# Side-chain swaps in a minibinder for ribosome-binding factor A

The binder covered a surface of bacterial ribosome-binding factor A made of strands, neighbouring loops and helices from both ends of the chain. It was a 71-residue minibinder that faced the target with its first two helices.

Target sequence: MAREYSRVDRIGDQMQRELAQLIQREVKDPRVGMVTVNDVKVSRDLGYADIYISLLSTEELTEDSPEVQDSLTVLNKASGFLRGQVGRAMKLRVVPHLRFHFDKLLGQSRKMDRLIREAVGDKPAVPRDDNDDPVSDNPERDA

Starting binder: PSLAERLHEKWQKLFEVVKILFENGNFPNARRSARYLKNDLETALLYGPPSERGDIERLHREFLRFIRRVQ

Computed backbone of the complex, before any changes:
Amino acid sequence: MAREYSRVDRIGDQMQRELAQLIQREVKDPRVGMVTVNDVKVSRDLGYADIYISLLSTEELTEDSPEVQDSLTVLNKASGFLRGQVGRAMKLRVVPHLRFHFDKLLGQSRKMDRLIREAVGDKPAVPRDDNDDPVSDNPERDA
Amino acid sequence: PSLAERLHEKWQKLFEVVKILFENGNFPNARRSARYLKNDLETALLYGPPSERGDIERLHREFLRFIRRVQ
Repeated sequence: MAREYSRVDRIGDQMQRELAQLIQREVKDPRVGMVTVNDVKVSRDLGYADIYISLLSTEELTEDSPEVQDSLTVLNKASGFLRGQVGRAMKLRVVPHLRFHFDKLLGQSRKMDRLIREAVGDKPAVPRDDNDDPVSDNPERDA
Repeated sequence: PSLAERLHEKWQKLFEVVKILFENGNFPNARRSARYLKNDLETALLYGPPSERGDIERLHREFLRFIRRVQ
């Protein structure tokens, strides 16, 4: 594990944790939602870090949602400030430039969420013996 | 229902899904959904007002206890 765990992977993982705290603490703009930092991918030369975020919401948000666009605009505008803060916190000699993105894997996660919802049921439970199917669709029901 | 109540209901449902995925041996999806829930709960603890933190903290502790048991 340690030998397969590259330095940039370690930096990305630590940066994920540091940025989550820094954003909550330091970004006071009310247009920015409750930001989850899902992943950080650091380039091999440490030039850039791509930060993938989502927002806590009961609704399905997409990259076109106003809340997402507002949050990305503010975070990317603040990227220089956040870069300075994370560089100091992690004691990096070379600090990647930060680029914030909406988590594209959310679209594929929506497929997974749909599958999970179908397995659990939005209202009907997935039963053991206590299922509460409203009406059986069993084709041999009359037989 | 308030936003906080709707979020708490969302996370309770997601936790049930995580449990089902682990019970069914669907470990890749179980771990992915568990990570998603963990990130959401911890984000909520960072942002949540003190009046709503107790329910989120209880759910977070229950979730972590479950994860320790199944991993």

All structures and binding outcomes here came from computation, and none was measured. Each mutant was built on, and compared with, the best design up to that point, called the reference. Swapped residues always belong to the binder.

## Ser33 to Met and Asp40 to Glu

Swapping Ser33 to Met and Asp40 to Glu, both in helix 2, gave a binder predicted to be tighter than the start. Met33 reached the target's Met112, where serine had no lasting contact, and Glu40 lay against target Leu56 as aspartate had. Neither swap could be credited alone, and both entered the reference.

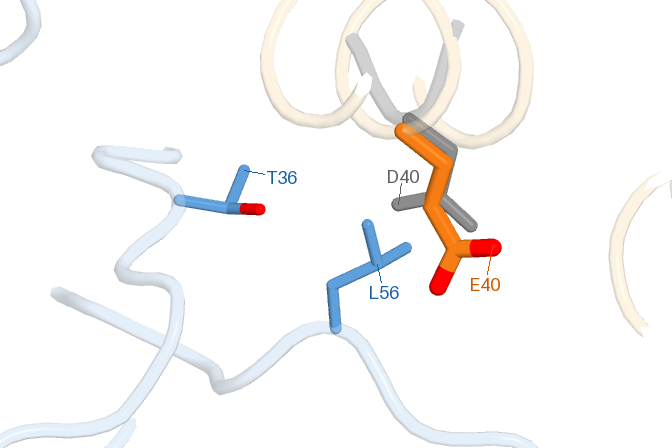
Asp40 to Glu, with the old side chain gray, the new one orange, and target Thr36 and Leu56 blue. The close-ups each come from a single predicted structure, whose polar contacts are dashed; the text counts only contacts that most of the models share.

## Ala30 to Gly

Ala30 to Gly left the binder about on par with the reference in predicted binding. Neither residue at this helix 2 position engaged the target, although the binder shifted. Alanine stayed.

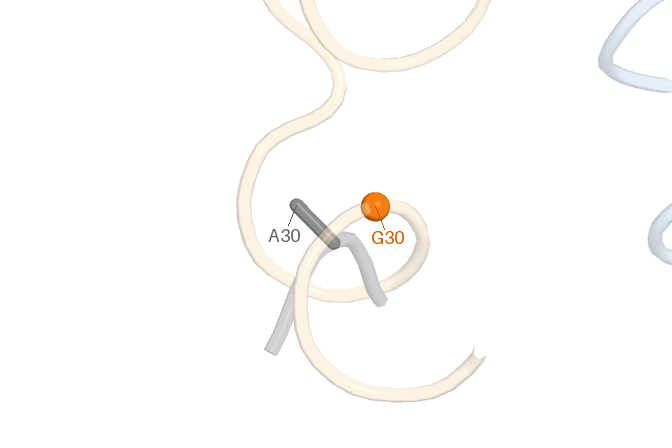
Ala30 to Gly, with no target residue near enough to draw.

## Met33 to Tyr

Following Met33 to Tyr, the modelled complex was about equally stable. The ring kept target Met112 and added Leu106 and Leu115, but binder Arg32 came near target Lys111, and repulsion may have offset the extra packing. Methionine was retained.

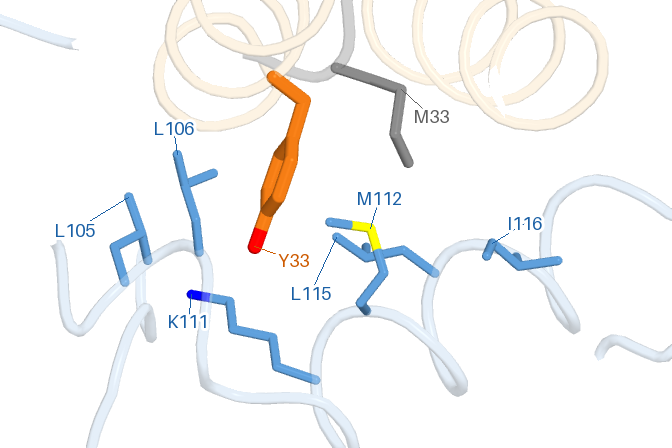
Met33 to Tyr among target Leu106, Lys111, Met112 and Leu115.

## Tyr47 to Ile

The prediction for Tyr47 to Ile: much worse binding. From helix 2, tyrosine had rested on target Gln24 and Met34 and hydrogen-bonded to the Val35 backbone. Isoleucine lacks both ring and hydroxyl, which may explain why this discarded mutant could not be placed reliably.

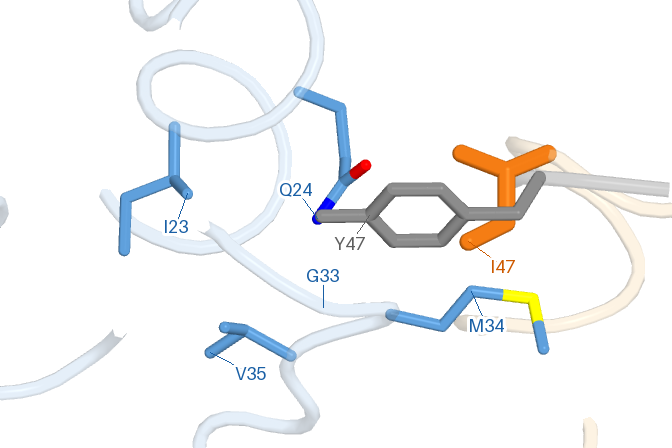
Tyr47 to Ile beside target Gln24, Met34 and Val35.

## Glu40 to Ile

Glu40 to Ile produced a binder computed to be looser than the reference. Glutamate had leaned on target Leu56, whereas the mutant's placement was uncertain. A rigid, beta-branched side chain may have fitted this helical site poorly, and Glu40 stayed.

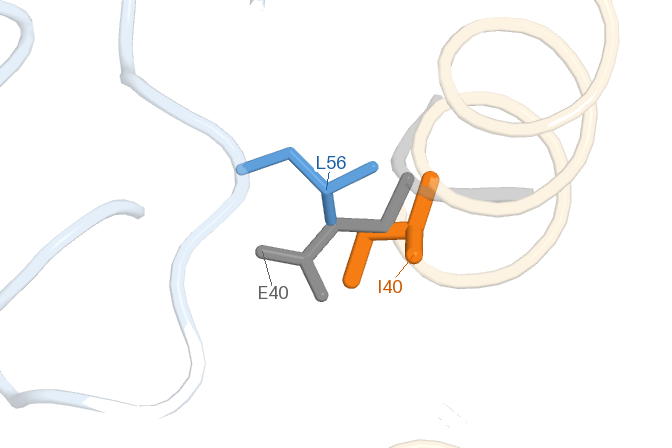
Glu40 to Ile next to target Leu56.

## Ile20 to Arg and Met33 to Gly

In predicted binding, Ile20 to Arg with Met33 to Gly was far inferior to the reference. Ile20, in helix 1, had touched target Ala119, and Met33 had touched target Met112. With both nonpolar side chains replaced, no dependable arrangement emerged. Their effects could not be separated, and both swaps were dropped.

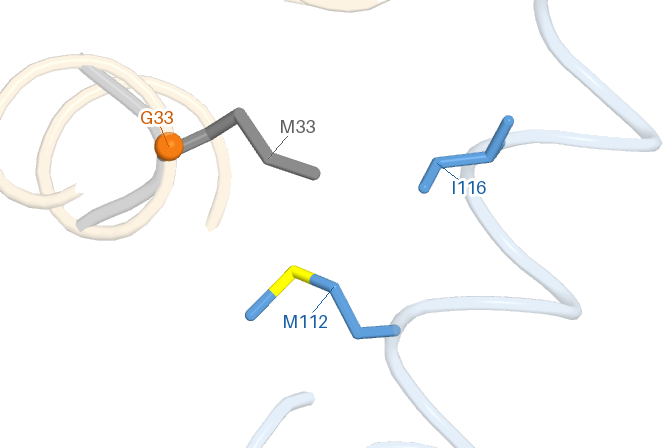
Met33 to Gly, laid onto the reference's pose, near target Met112 and Ile116.

## Leu14 to Glu

After Leu14 to Glu, the complex was predicted to be more stable. Leucine had packed from helix 1 against target Ile116, while glutamate only grazed Met112 as the binder repositioned. These contacts did not explain the gain. The mutant became the reference.

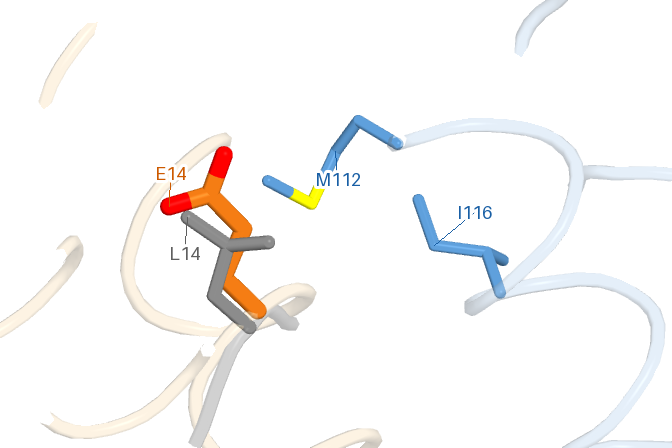
Leu14 to Glu near target Met112 and Ile116.

## Asn24 to Trp and Tyr47 to Leu

For Asn24 to Trp with Tyr47 to Leu, much worse binding was predicted. Asn24, in helix 1, had no regular partner, whereas Tyr47 had held target Gln24, Met34 and Val35. The lost tyrosine was the likelier cause of the ill-defined complex, though this pair could not show it. Neither swap was kept.

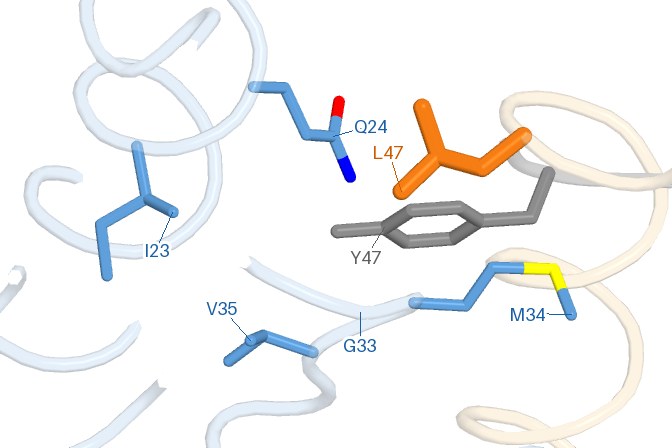
Tyr47 to Leu beside target Gln24, Met34 and Val35.

## Asn39 to Tyr

Asn39 to Tyr, in helix 2, yielded a binder predicted to be looser. A hydrogen bond to target Gln16 gave way to ring packing against Gln16 and Asn38, and binder Leu7 picked up target Leu56. The added bulk apparently suited this polar patch less well, so asparagine remained.

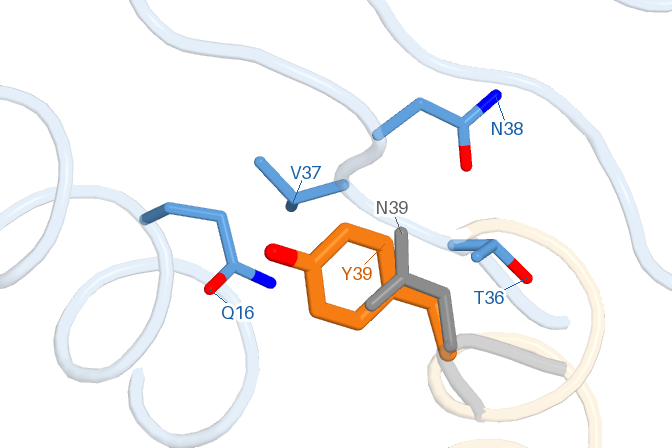
Asn39 to Tyr with target Gln16, Thr36, Val37 and Asn38.

## Thr43 to Tyr

Thr43 to Tyr made the binder far inferior in computed binding. This helix 2 threonine had hydrogen-bonded to target Thr36 and nestled against Thr36 and Leu56. The ring was probably too large for that space, and the mutant, lacking a well-defined position, was set aside.

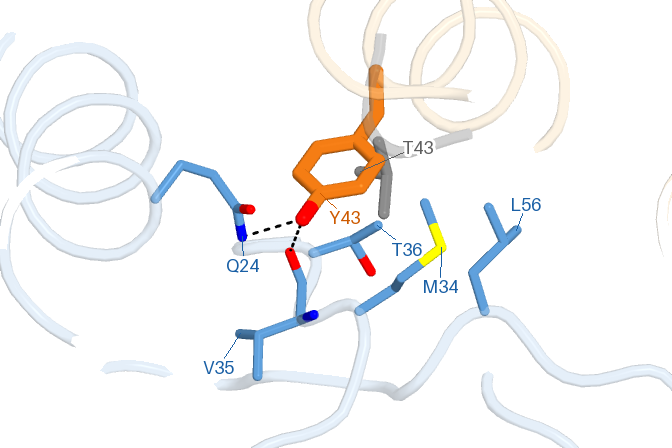
Thr43 to Tyr near target Met34, Thr36 and Leu56.

## Tyr47 to Leu

Following Tyr47 to Leu alone, the modelled complex was far less stable. Its geometry became uncertain even without Trp24. Like isoleucine, leucine could not hydrogen-bond to target Val35, suggesting that hydrophobicity beside Gln24 and Met34 was insufficient. Tyrosine stayed.

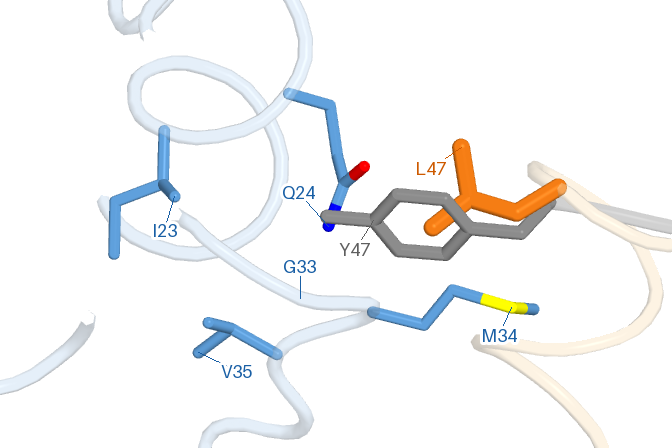
Tyr47 to Leu with target Ile23, Gln24, Met34 and Val35.

## Met33 to Ser

The prediction for Met33 to Ser: better binding. The restored serine traded packing against target Met112 and Leu115 for a hydrogen bond to Asp113. The binder shifted, and its Val17 also reached Asp113. With Glu14 now present, a small polar residue may have allowed a better fit along this target helix. Ser33 entered the reference.

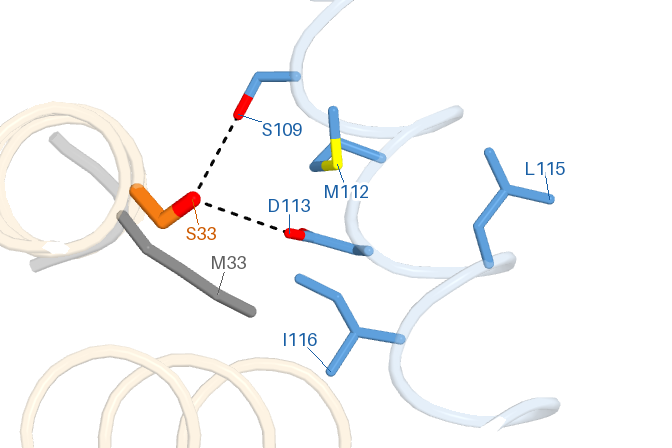
Met33 to Ser among target Met112, Asp113 and Leu115.

## Leu7 to Ser

Leu7 to Ser gave a binder expected to be far looser. Leucine had rested on Thr58 in a target loop, and the mutant had no convincing placement. Serine was probably too small and polar to support this end of helix 1, and leucine was kept.

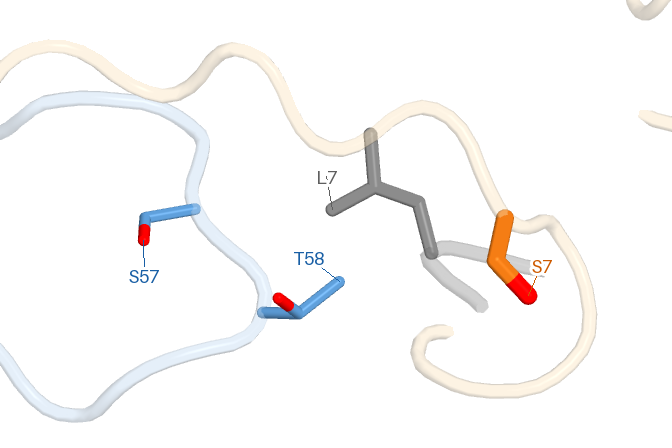
Leu7 to Ser, laid onto the reference's pose, by target Ser57 and Thr58.

## Ser33 to Leu

In predicted binding, Ser33 to Leu fell far below the reference. Leucine lost the hydrogen bond to target Asp113 and found no stable partner. As the binder moved, its Tyr36 lost both packing and a hydrogen bond with target Asp103. These losses apparently outweighed any relief from separating binder Lys10 and target Arg110. Serine remained.

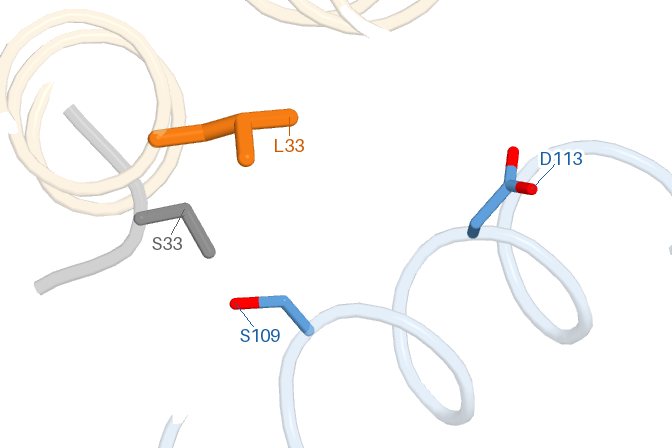
Ser33 to Leu near target Ser109 and Asp113.

## Glu40 to Ala

After Glu40 to Ala, the computed complex was about as stable as before. Glutamate by now had a salt bridge to target Arg110 as well as its Leu56 contact, while alanine merely brushed Thr36 and Leu56. The charge thus seemed dispensable, pointing to shape as isoleucine's earlier problem. The reference kept Glu40.

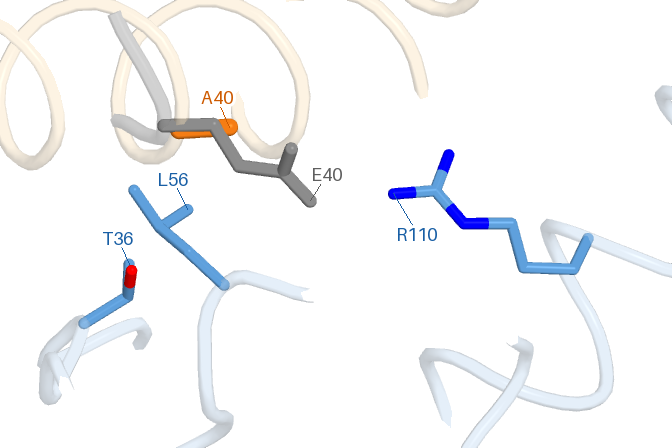
Glu40 to Ala with target Thr36, Leu56 and Arg110.

## Leu7 to Glu and Val17 to Asp

For Leu7 to Glu with Val17 to Asp, the prediction was much worse binding. In helix 1, Leu7 had contacted target Thr58, and Val17 had met target Asp113, Ile116 and Arg117. No reliable complex emerged, perhaps through lost packing or repulsion from Asp113. Neither swap could be blamed alone, and both were dropped.

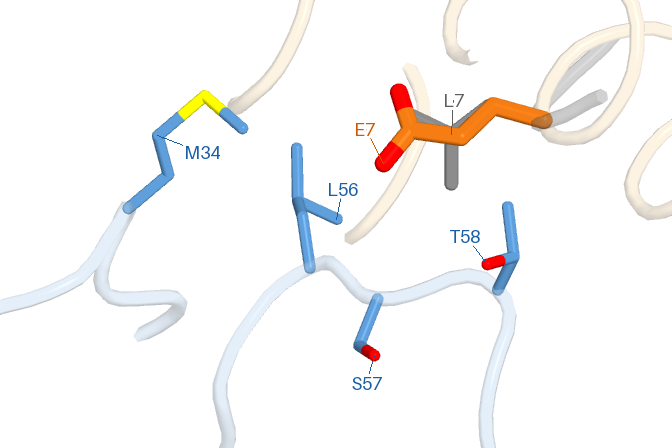
Leu7 to Glu, laid onto the reference's pose, near target Leu56, Ser57 and Thr58.

## Asn39 to Phe

Asn39 to Phe produced a far looser binder in the prediction. Asparagine now only skimmed target Gln16, Thr36, Val37 and Asn38, yet the mutant could not be positioned with confidence. As with tyrosine, there was probably too little room for a ring. Asn39 stayed.

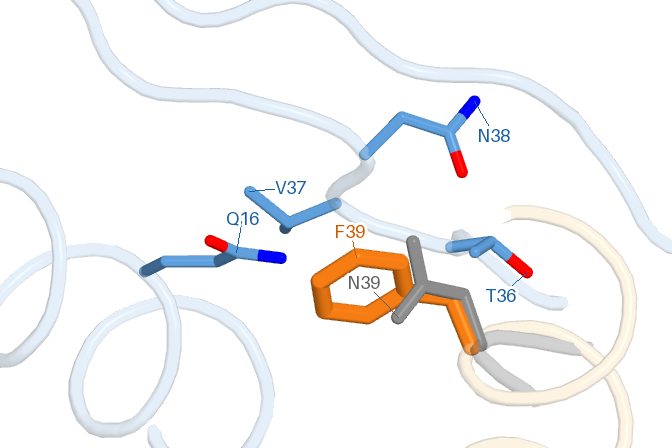
Asn39 to Phe, laid onto the reference's pose, by target Gln16, Thr36, Val37 and Asn38.

## Gly48 to Phe

Gly48 to Phe made the binder superior to the reference in predicted binding. In the loop after helix 2, glycine had made no lasting contact, whereas phenylalanine lay against target Met34. This nonpolar contact presumably outweighed a lost hydrogen bond between binder Tyr36 and the backbone of target Leu106. The swap was kept.

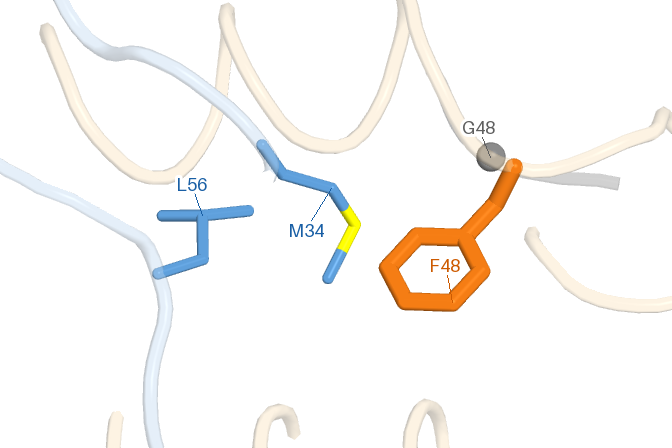
Gly48 to Phe beside target Met34 and Leu56.

## Leu14 to Glu, Asp40 to Glu and Gly48 to Phe combined

The best design overall differed from the start by these three swaps and was predicted to bind far better, with a confidently modelled interface.

Final binder: PSLAERLHEKWQKEFEVVKILFENGNFPNARRSARYLKNELETALLYFPPSERGDIERLHREFLRFIRRVQ

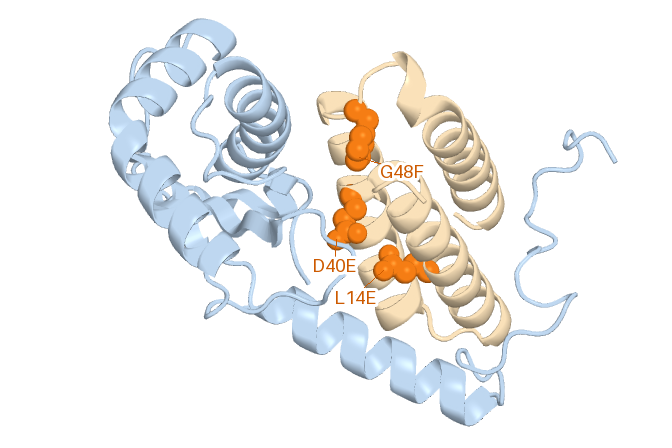
The final complex, with the target pale blue, the binder pale orange and side chains changed from the start as orange spheres.

## What the predictions favored

On helix 2, the predictions favored tyrosine at 47, reaching the backbone of target Val35, and compact threonine at 43, bonded to target Thr36. Once Glu14 was present, serine at 33 suited target Asp113. Nonpolar side chains did well against the target's loops, with Leu7 on Thr58 and Phe48 on Met34. Binder Val17 and Ile20 packed along the target's C-terminal helix, though neither was swapped alone. Glutamate outperformed leucine at 14 for unclear reasons, and position 40 accepted glutamate or alanine.

The predictions argued against aliphatic replacements at 47, aromatic rings at 39 or 43, isoleucine at 40, leucine at 33 and serine at 7. Added bulk helped at the previously unengaged loop position 48, but was costly where small polar residues already lay against the target's strands.